The binder covers a mostly helical surface of a Mycolicibacterium HTH araC/xylS-type domain-containing protein, where a short loop and a hydrophobic patch lie among charged side chains. It is a nanobody and makes most of its contacts through CDR3.

Target: MNSLLHLQPSNYHGDFVRPSERATLRVVRDAIEYIDAHLAEPLTMKTIANNIHMSIRSIQQGFRTQLGVTPIAYVRERRLVRVHDELADALPSDGAKVTAIATRWGFAHLGSFAAEYRKRWGESPSETLRR

Starting nanobody: QVQLVESGGGLVQAGGSLKVSCAASGRIKFTNVMAWFRQAPGKEREFVSGITDDENTEYADSVKGRFTISRDNTKNTVSLQMDSLKPEDTAVYYCAASHVPARTWSIVQLYEYWGQGTQVTVSS

Predicted starting complex, target first:
């Protein structure tokens, strides 16, 4: 429920938010920046939390309230985007391979990757590469 | 390769109207959120308006009632109709897009794709 939103002054140009909301936004911003910079590396809640100096609980809560997804679901989505963009940008002369690109972006189980990719993009990774 | 290209910026007198548009190019199938941000000299980039692929919209309080965002999923474009313009609306307007749904649209780091910006200048 958004009862707290009715209690704060409206028309905040991002200048004035409650202190707890500002802290939550900072946690999420720091986590997103860290995740996006390290997508090709192992990422766990522990590595994320340790590297941005925040608790796992605060990161999970921030992602739920600000993004509506879990941090690990965010990581998976961003990796799918990176694979898709790399496949779409590949030139025939590059000799690009789906397995190499998926592995580079952290997908260990290629069968489940291919299924997840198809659900997200409506085509297989090979179809993206070939187009 | 996803590229966002803004157009439609320019100089307009206060009280006037202007429409800026953003076209996504490349092989992108869709984005969950497309948004406009703006940045005046010496200030931080701020959220102006956003729209989802199912056309839920959000506006910064400073532009509500004056600006209207719309999206054409067939052409993969988003437009911002800006009416009743004020000198404080002067800024570079940036189009941005994200594949991740969000409840808070002002998080700049959420947006993976950005245009180069188009200048909007509102003279008094």
């Amino acid at each position: 429920m958004n009862s707290l939103l009715h209690l704060q002054p409206s028309n905040y140009h991002g200048d004035f938010v409650r202190p707890s909301e500002r802290a939550t936004l900072r946690v999420v911003r720091d986590a997103i920046e860290y995740i996006d910079a390290h997508l090709a590396e192992p990422l766990t809640m522990k590595t994320i939390a340790n590297n941005i100096h925040m608790s796992i609980r605060s990161i999970q809560q921030g992602f739920r309230t600000q993004l509506g997804v879990t941090p690990i679901a965010y990581v998976r989505e961003r990796r799918l985007v990176r694979v898709h963009d790399e496949l779409a940008d590949a030139l025939p002369s590059d000799g690009a391979k789906v397995t190499a690109i998926a592995t580079r972006w952290g997908f260990a189980h290629l069968g489940s990757f291919a299924a997840e990719y198809r659900k997200r993009w409506g085509e297989s990774p090979s179809e993206t590469l070939r187009r | 390769q996803v590229q966002l290209v803004e157009s439609g910026g320019g100089l307009v007198q206060a009280g006037g109207s202007l429409k800026v548009s953003c076209a996504a190019s490349g092989r992108i199938k869709f984005t969950n959120v497309m948004a406009w941000f703006r940045q005046a000299p010496g200030k931080e980039r701020e959220f102006v308006s956003g729209i989802t692929d199912d056309e839920n919209t959000e506006y910064a309080d400073s532009v509500k009632g004056r600006f209207t965002i719309s999206r054409d999923n067939t052409k993969n474009t988003v437009s911002l109709q800006m009416d009743s313009l004020k000198p404080e609306d002067t800024a570079v307007y940036y189009c941005a897009a994200s594949h991740v749904p969000a409840r808070t649209w002002s998080i700049v780091q959420l947006y993976e794709y950005w245009g180069q910006g188009t200048q909007v200048t509102v003279s008094s």

Structures and outcomes here are computed, with a prediction rather than an experiment deciding each comparison. Numbering runs sequentially along each chain, not by an antibody scheme. Each candidate edits the reference, the best nanobody so far, and is compared with it.

## Candidate 1

The edits are p.Ser98Thr, p.His99Asp and p.Ile107Leu. Ser98 has no stable contact, His99 lies against target Val81 and Trp121 and hydrogen-bonds to Arg120, and Ile107 rests on target Leu25. By the model, binding is far less likely. No reliable pose emerges; aspartate may suit the histidine's nonpolar neighbours poorly.

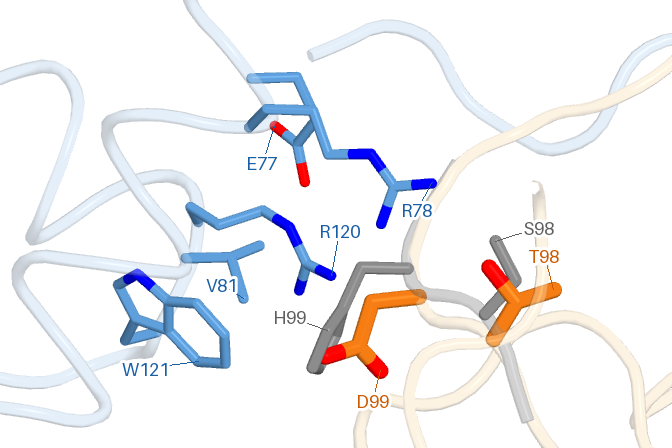
Edits p.His99Asp and p.Ser98Thr, with old side chains gray, new ones orange, and target residues, including Val81, Arg120 and Trp121, blue. These views use one predicted model apiece and draw its polar contacts as dashes; the discussion ignores those that don't recur across predictions.

## Candidate 2

Here p.Ser98Ile joins p.Ile107Gly and p.Leu110Asn. Ile107 and Leu110 touch target Leu25 and Leu67, respectively. The model finds this candidate much less likely to bind and cannot place it confidently. Losing two hydrophobic side chains is a plausible cause.

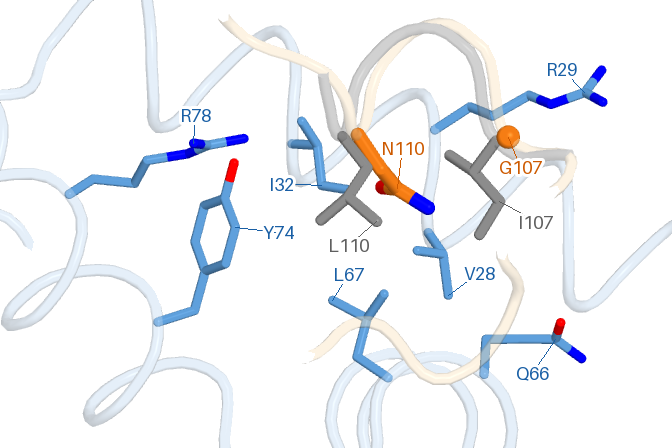
Edits p.Ile107Gly and p.Leu110Asn, overlaid on the reference pose, with target Ile32, Gln66 and Leu67.

## Candidate 3

The edits p.His99Tyr and p.Glu112Arg replace the histidine beside target Trp121 and a glutamate salt-bridged to target Arg78. Predicted binding becomes far less likely. Without a dependable pose, neither the larger ring nor the charge reversal can be singled out.

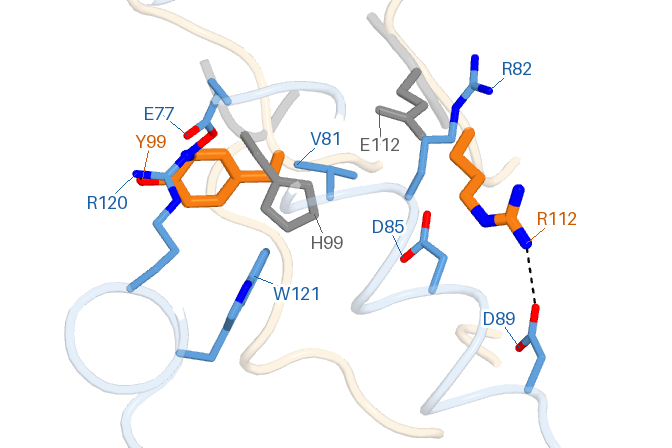
Edits p.His99Tyr and p.Glu112Arg with target Val81, Asp85 and Trp121.

## Candidate 4

This candidate carries p.Glu58Gln and p.Thr104Asn. Glu58, in CDR2, has no lasting contact; Thr104 touches target Leu25 and hydrogen-bonds to Gln66, including backbone to backbone. It is more likely to bind, by the model, and becomes the reference.

Asn104 keeps the Gln66 bonds, while Gln58 still has no partner. Binder Ala102 now meets target Leu67, binder Arg103 bonds to the backbone of target Arg64, and binder Leu110 reaches target Ile32. Asparagine may help CDR3 settle, though the two edits are not tested separately.

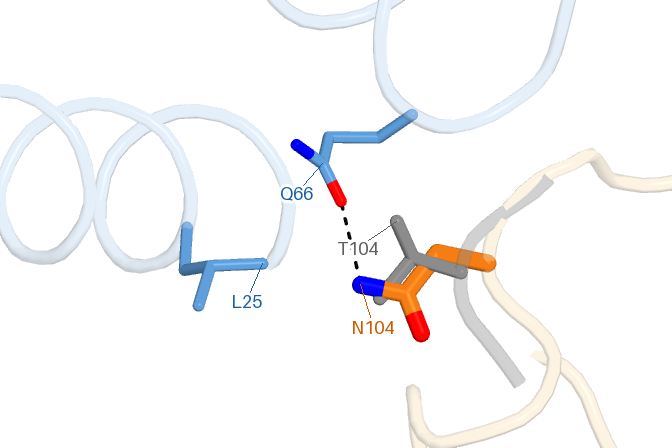
Edit p.Thr104Asn with target Leu25 and Gln66.

## Candidate 5

Next come p.Phe30Leu, p.Asn104His and p.Gln109Leu. On the target, Phe30 contacts Arg120 and Trp121, Asn104 holds Gln66, and Gln109 lies along Arg29 and Ile32 while hydrogen-bonding to Glu33. The model rates binding far less likely. The pose is uncertain, perhaps because three anchoring points change at once.

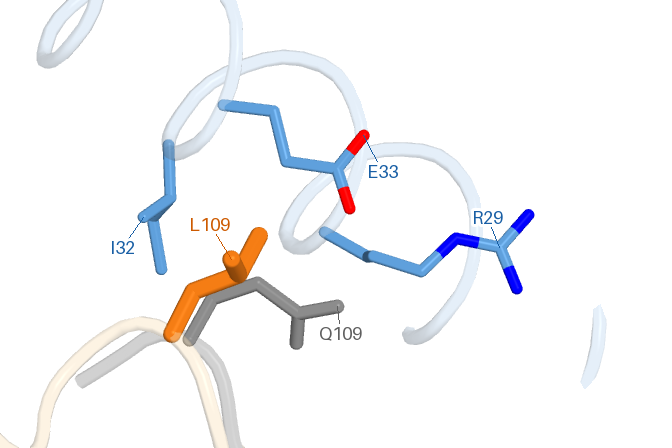
Edit p.Gln109Leu, overlaid on the reference pose, with target Arg29, Ile32 and Glu33.

## Candidate 6

The edits are p.Val100Phe, p.Ser106Ala and p.Leu110Ile. Val100 touches target Tyr74, Ser106 has no regular partner, and Leu110 sits against target Ile32 and Leu67. Binding is about as likely as before in the model, so the reference stays.

In a shifted pose, Phe100 spreads across target Leu67, Val69, Tyr74 and Glu77. Ala106 and Ile110 only graze the target, and binder Phe30 loses its backbone bond to target Arg120. Gains and losses may cancel.

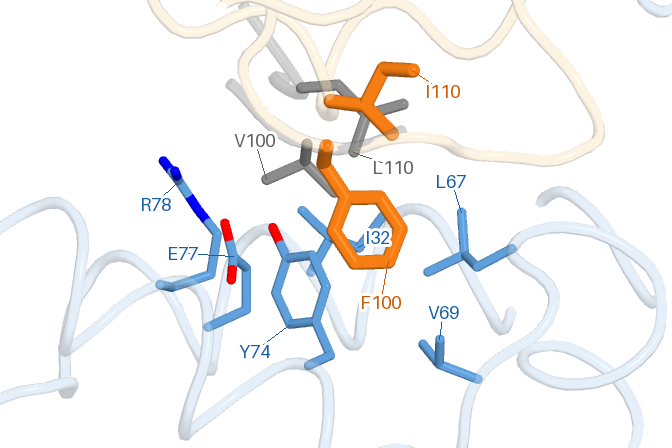
Edits p.Val100Phe and p.Leu110Ile with target Ile32, Leu67, Val69 and Tyr74.

## Candidate 7

Here p.Asn56Asp alters a CDR2 residue without stable contacts, and p.Glu112Arg replaces the partner of target Arg78. The modelled chance of binding is essentially unchanged. The pose shifts and Arg112 pairs with target Asp85, possibly offsetting the lost bridge and repulsion from target Arg78 and Arg82.

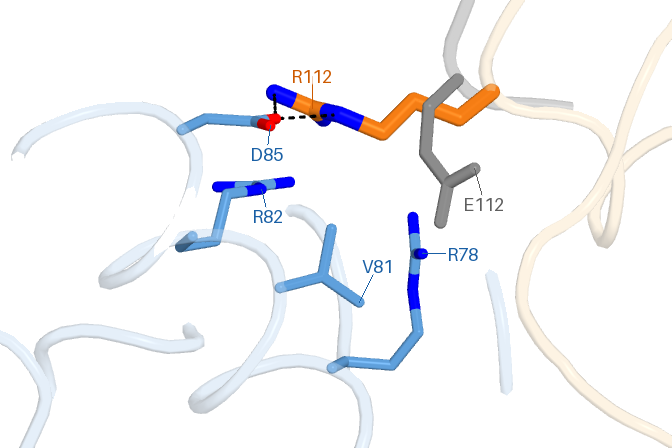
Edit p.Glu112Arg with target Arg78, Arg82 and Asp85.

## Candidate 8

The pair p.Asn104Leu and p.Leu110Met changes the asparagine bonded to target Gln66 and the leucine against target Ile32 and Leu67. The result is far less likely to bind, by the model. No trustworthy pose appears; the inability of leucine's side chain to hydrogen-bond may contribute.

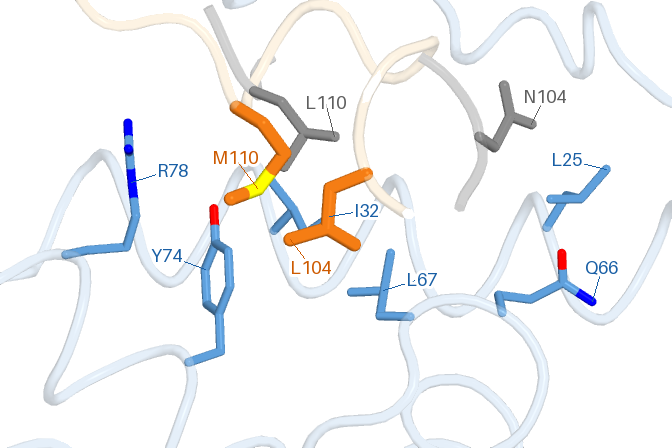
Edits p.Asn104Leu and p.Leu110Met with target Ile32, Gln66 and Leu67.

## Candidate 9

This candidate combines p.Pro101Tyr and p.Asn104Gln. Pro101 brushes target Leu67, next to where Asn104 holds target Gln66. In the model, it is much less likely to bind. The pose moves, Tyr101 finds no steady partner, and Gln104 still touches Gln66 but keeps only the backbone bond. Its extra methylene may misplace the amide.

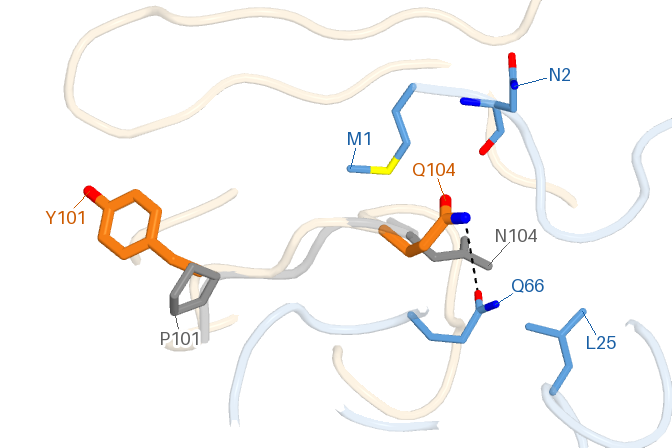
Edits p.Pro101Tyr and p.Asn104Gln with target Leu25 and Gln66.

## Candidate 10

The edits p.Asn104Asp and p.Tyr113Glu replace residues hydrogen-bonded to target Gln66 and Asp85, respectively. Binding is predicted to be far less likely.

The binder shifts, Asp104 retains only the backbone bond, and Glu113 loses contact. Binder His99 leaves target Trp121 and binder Arg103 leaves target Gly68, although binder Arg27 gains a bridge to target Asp89. Both edits remove a hydrogen-bond donor, which may explain the decline.

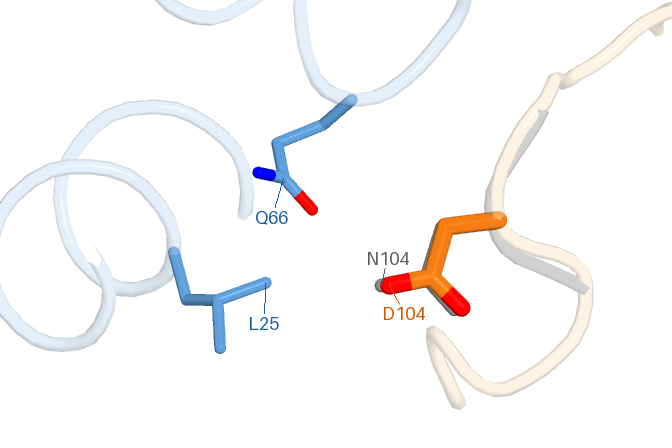
Edit p.Asn104Asp with target Leu25 and Gln66.

## Candidate 11

Now p.Pro101Asn accompanies p.Leu110Val. Pro101 grazes target Leu67, while Leu110 rests on target Ile32 and Leu67. The model judges this candidate more likely to bind, and both edits enter the reference.

Asn101 remains peripheral, and Val110 contacts target Arg78 through a backbone hydrogen bond. Binder Arg103 gains contact with target Leu67, while binder His99 loses a backbone bond to target Arg120. The smaller valine may let the loop reseat, but the contacts offer no clear explanation.

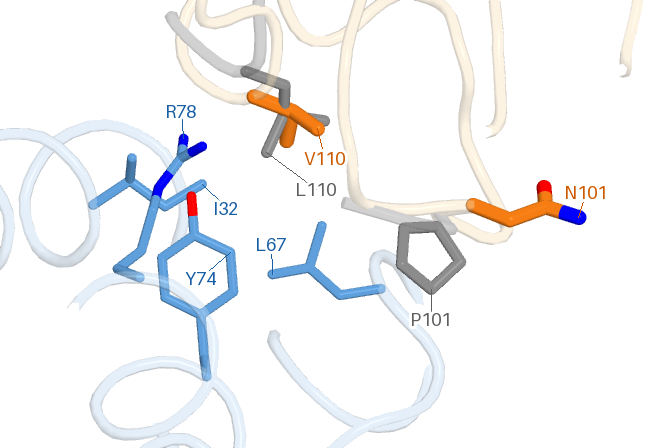
Edits p.Pro101Asn and p.Leu110Val with target Ile32, Leu67 and Arg78.

## Candidate 12

The edits are p.Arg27Ser and p.Glu112Asp. Arg27 touches target His84 and Ala88 near the like-charged Arg131; Glu112 pairs with target Arg78. The model sees no real change in the likelihood of binding. Asp112 keeps the bridge and Ser27 only skims His84, so reduced repulsion may balance lost packing.

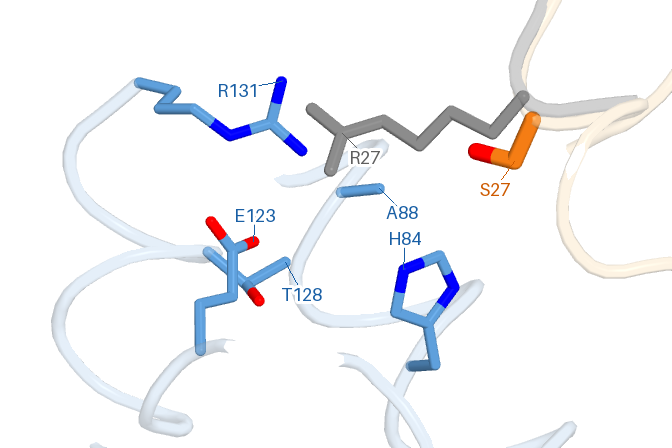
Edit p.Arg27Ser with target His84, Ala88 and Arg131.

## Candidate 13

Here p.Gln109Glu joins the reversions p.Asn101Pro and p.Val110Leu. Gln109 hydrogen-bonds to target Glu33, Asn101 brushes target Leu67, and Val110 bonds to target Arg78. By the model, this combination is less likely to bind.

Glu109 trades the Glu33 bond for a bridge to target Arg29. Leu110 regains its packing, Pro101 stays marginal, and binder Arg103 loses target Leu67. Undoing candidate 11 could account for the drop.

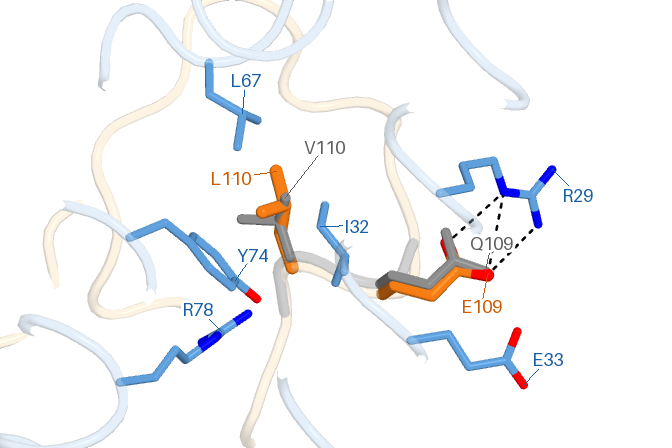
Edits p.Gln109Glu and p.Val110Leu with target Arg29, Glu33 and Leu67.

## Candidate 14

This candidate has p.Val100Leu and p.Asn101Pro. Val100 lightly touches target Tyr74 and Glu77, as Asn101 does target Leu67. It is about as likely to bind as the reference, by the model. Leu100 settles against target Val69 and Tyr74, and Pro101 still only brushes Leu67. Either the added packing matters little or proline offsets it.

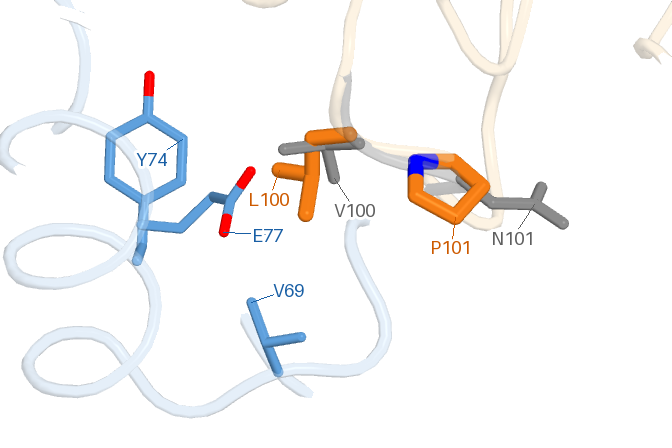
Edits p.Val100Leu and p.Asn101Pro with target Val69, Tyr74 and Glu77.

## Candidate 15

The edits p.Asn101Val and p.Gln109Tyr replace the asparagine near target Leu67 and the glutamine contacting target Arg29, Ile32, Glu33 and Arg78. Binding comes out less likely in the model.

The pose shifts, Val101 remains marginal, and Tyr109 keeps only Arg29. Losing glutamine's contacts may outweigh new bridges from binder Arg27 to target Asp85 and Asp89.

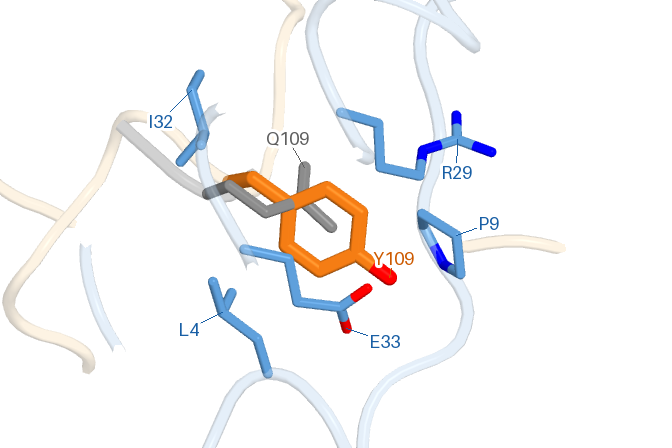
Edit p.Gln109Tyr with target Arg29, Ile32 and Glu33.

## Candidate 16

This candidate combines p.Asn32Lys, p.Val100Leu and p.Glu112Arg. Binder Asn32 has no stable contact, Val100 skims target Tyr74 and Glu77, and Glu112 bridges to target Arg78. It is predicted more likely to bind and becomes the reference.

Leu100 covers target Leu67, Val69 and Tyr74. Arg112 lies on target Val81 and pairs with Asp85, despite nearby Arg82, while Lys32 has no steady partner. The packing and salt bridge may reinforce each other, but neither edit brought a gain in earlier combinations, and an indirect effect of Lys32 remains possible.

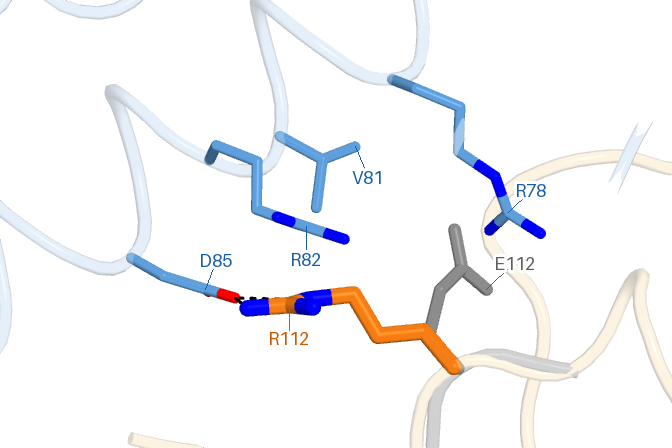
Edit p.Glu112Arg with target Val81, Arg82 and Asp85.

## Candidate 17

The edits are p.Gln109Glu and p.Val110Ile. Both old residues make backbone bonds to target Arg78, and Gln109 also bonds to target Glu33. The predicted likelihood of binding holds roughly level. Those bonds disappear, Ile110 grazes target Ile32 and Leu67, and binder Leu100 leaves target Val69. A bridge from Glu109 to target Arg29 may compensate.

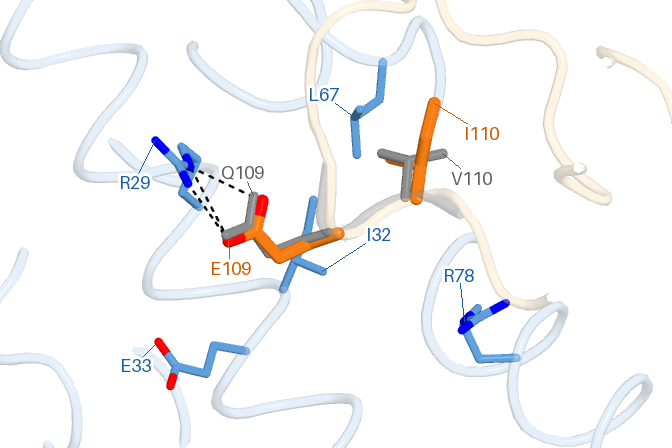
Edits p.Gln109Glu and p.Val110Ile with target Arg29, Glu33 and Arg78.

## Candidate 18

Here the edits are p.Arg27Tyr, p.His99Glu and p.Ile107Asp. Arg27 now bridges to target Asp85 and Asp89, His99 lies against target Val81 and Trp121, and Ile107 touches target Leu25 and Gln66. The model makes binding far less likely. There is no reliable pose, plausibly because salt bridges are removed and two acids face largely nonpolar surfaces.

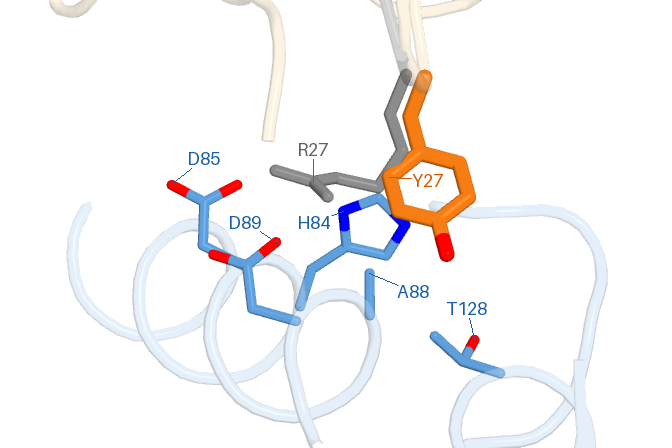
Edit p.Arg27Tyr, overlaid on the reference pose, with target His84, Asp85 and Asp89.

## Final design and target preferences

Candidate 16 is the overall best, carrying p.Asn32Lys, p.Glu58Gln, p.Val100Leu, p.Pro101Asn, p.Thr104Asn, p.Leu110Val and p.Glu112Arg. By the model, it is far more likely to bind than the starting nanobody, and its interface is confidently predicted.

Final nanobody: QVQLVESGGGLVQAGGSLKVSCAASGRIKFTKVMAWFRQAPGKEREFVSGITDDENTQYADSVKGRFTISRDNTKNTVSLQMDSLKPEDTAVYYCAASHLNARNWSIVQVYRYWGQGTQVTVSS

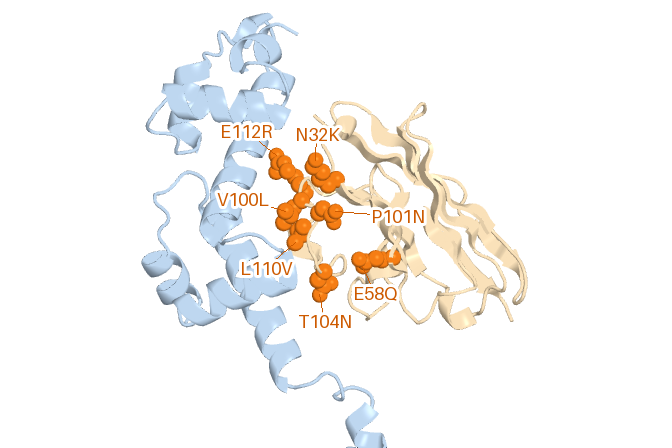
The final complex, with the target pale blue, the binder pale orange and side chains that differ from the start as orange spheres.

The predictions favor a CDR3 anchored to target Gln66 by the backbones of binder residues 103 and 104, with a short, neutral hydrogen-bonding side chain, preferably asparagine, at 104. Around this anchor they favor packing: binder Leu100 on target Leu67, Val69 and Tyr74, binder Ile107 on target Leu25, and binder His99 and Phe30 on target Trp121.

Glutamine suits binder position 109, beside target Arg29 and Glu33, although glutamate is tolerated in one combination, and compact valine suffices at 110. Position 112 can pair an acid with target Arg78 or an arginine with target Asp85. Binder Arg27 and Tyr113 also engage Asp85.

The predictions argue against acids or tyrosine at binder position 99, glycine or aspartate at 107, leucine or tyrosine at 109, and histidine, leucine, glutamine or aspartate at 104. Every candidate combines edits, so these individual preferences remain inferences.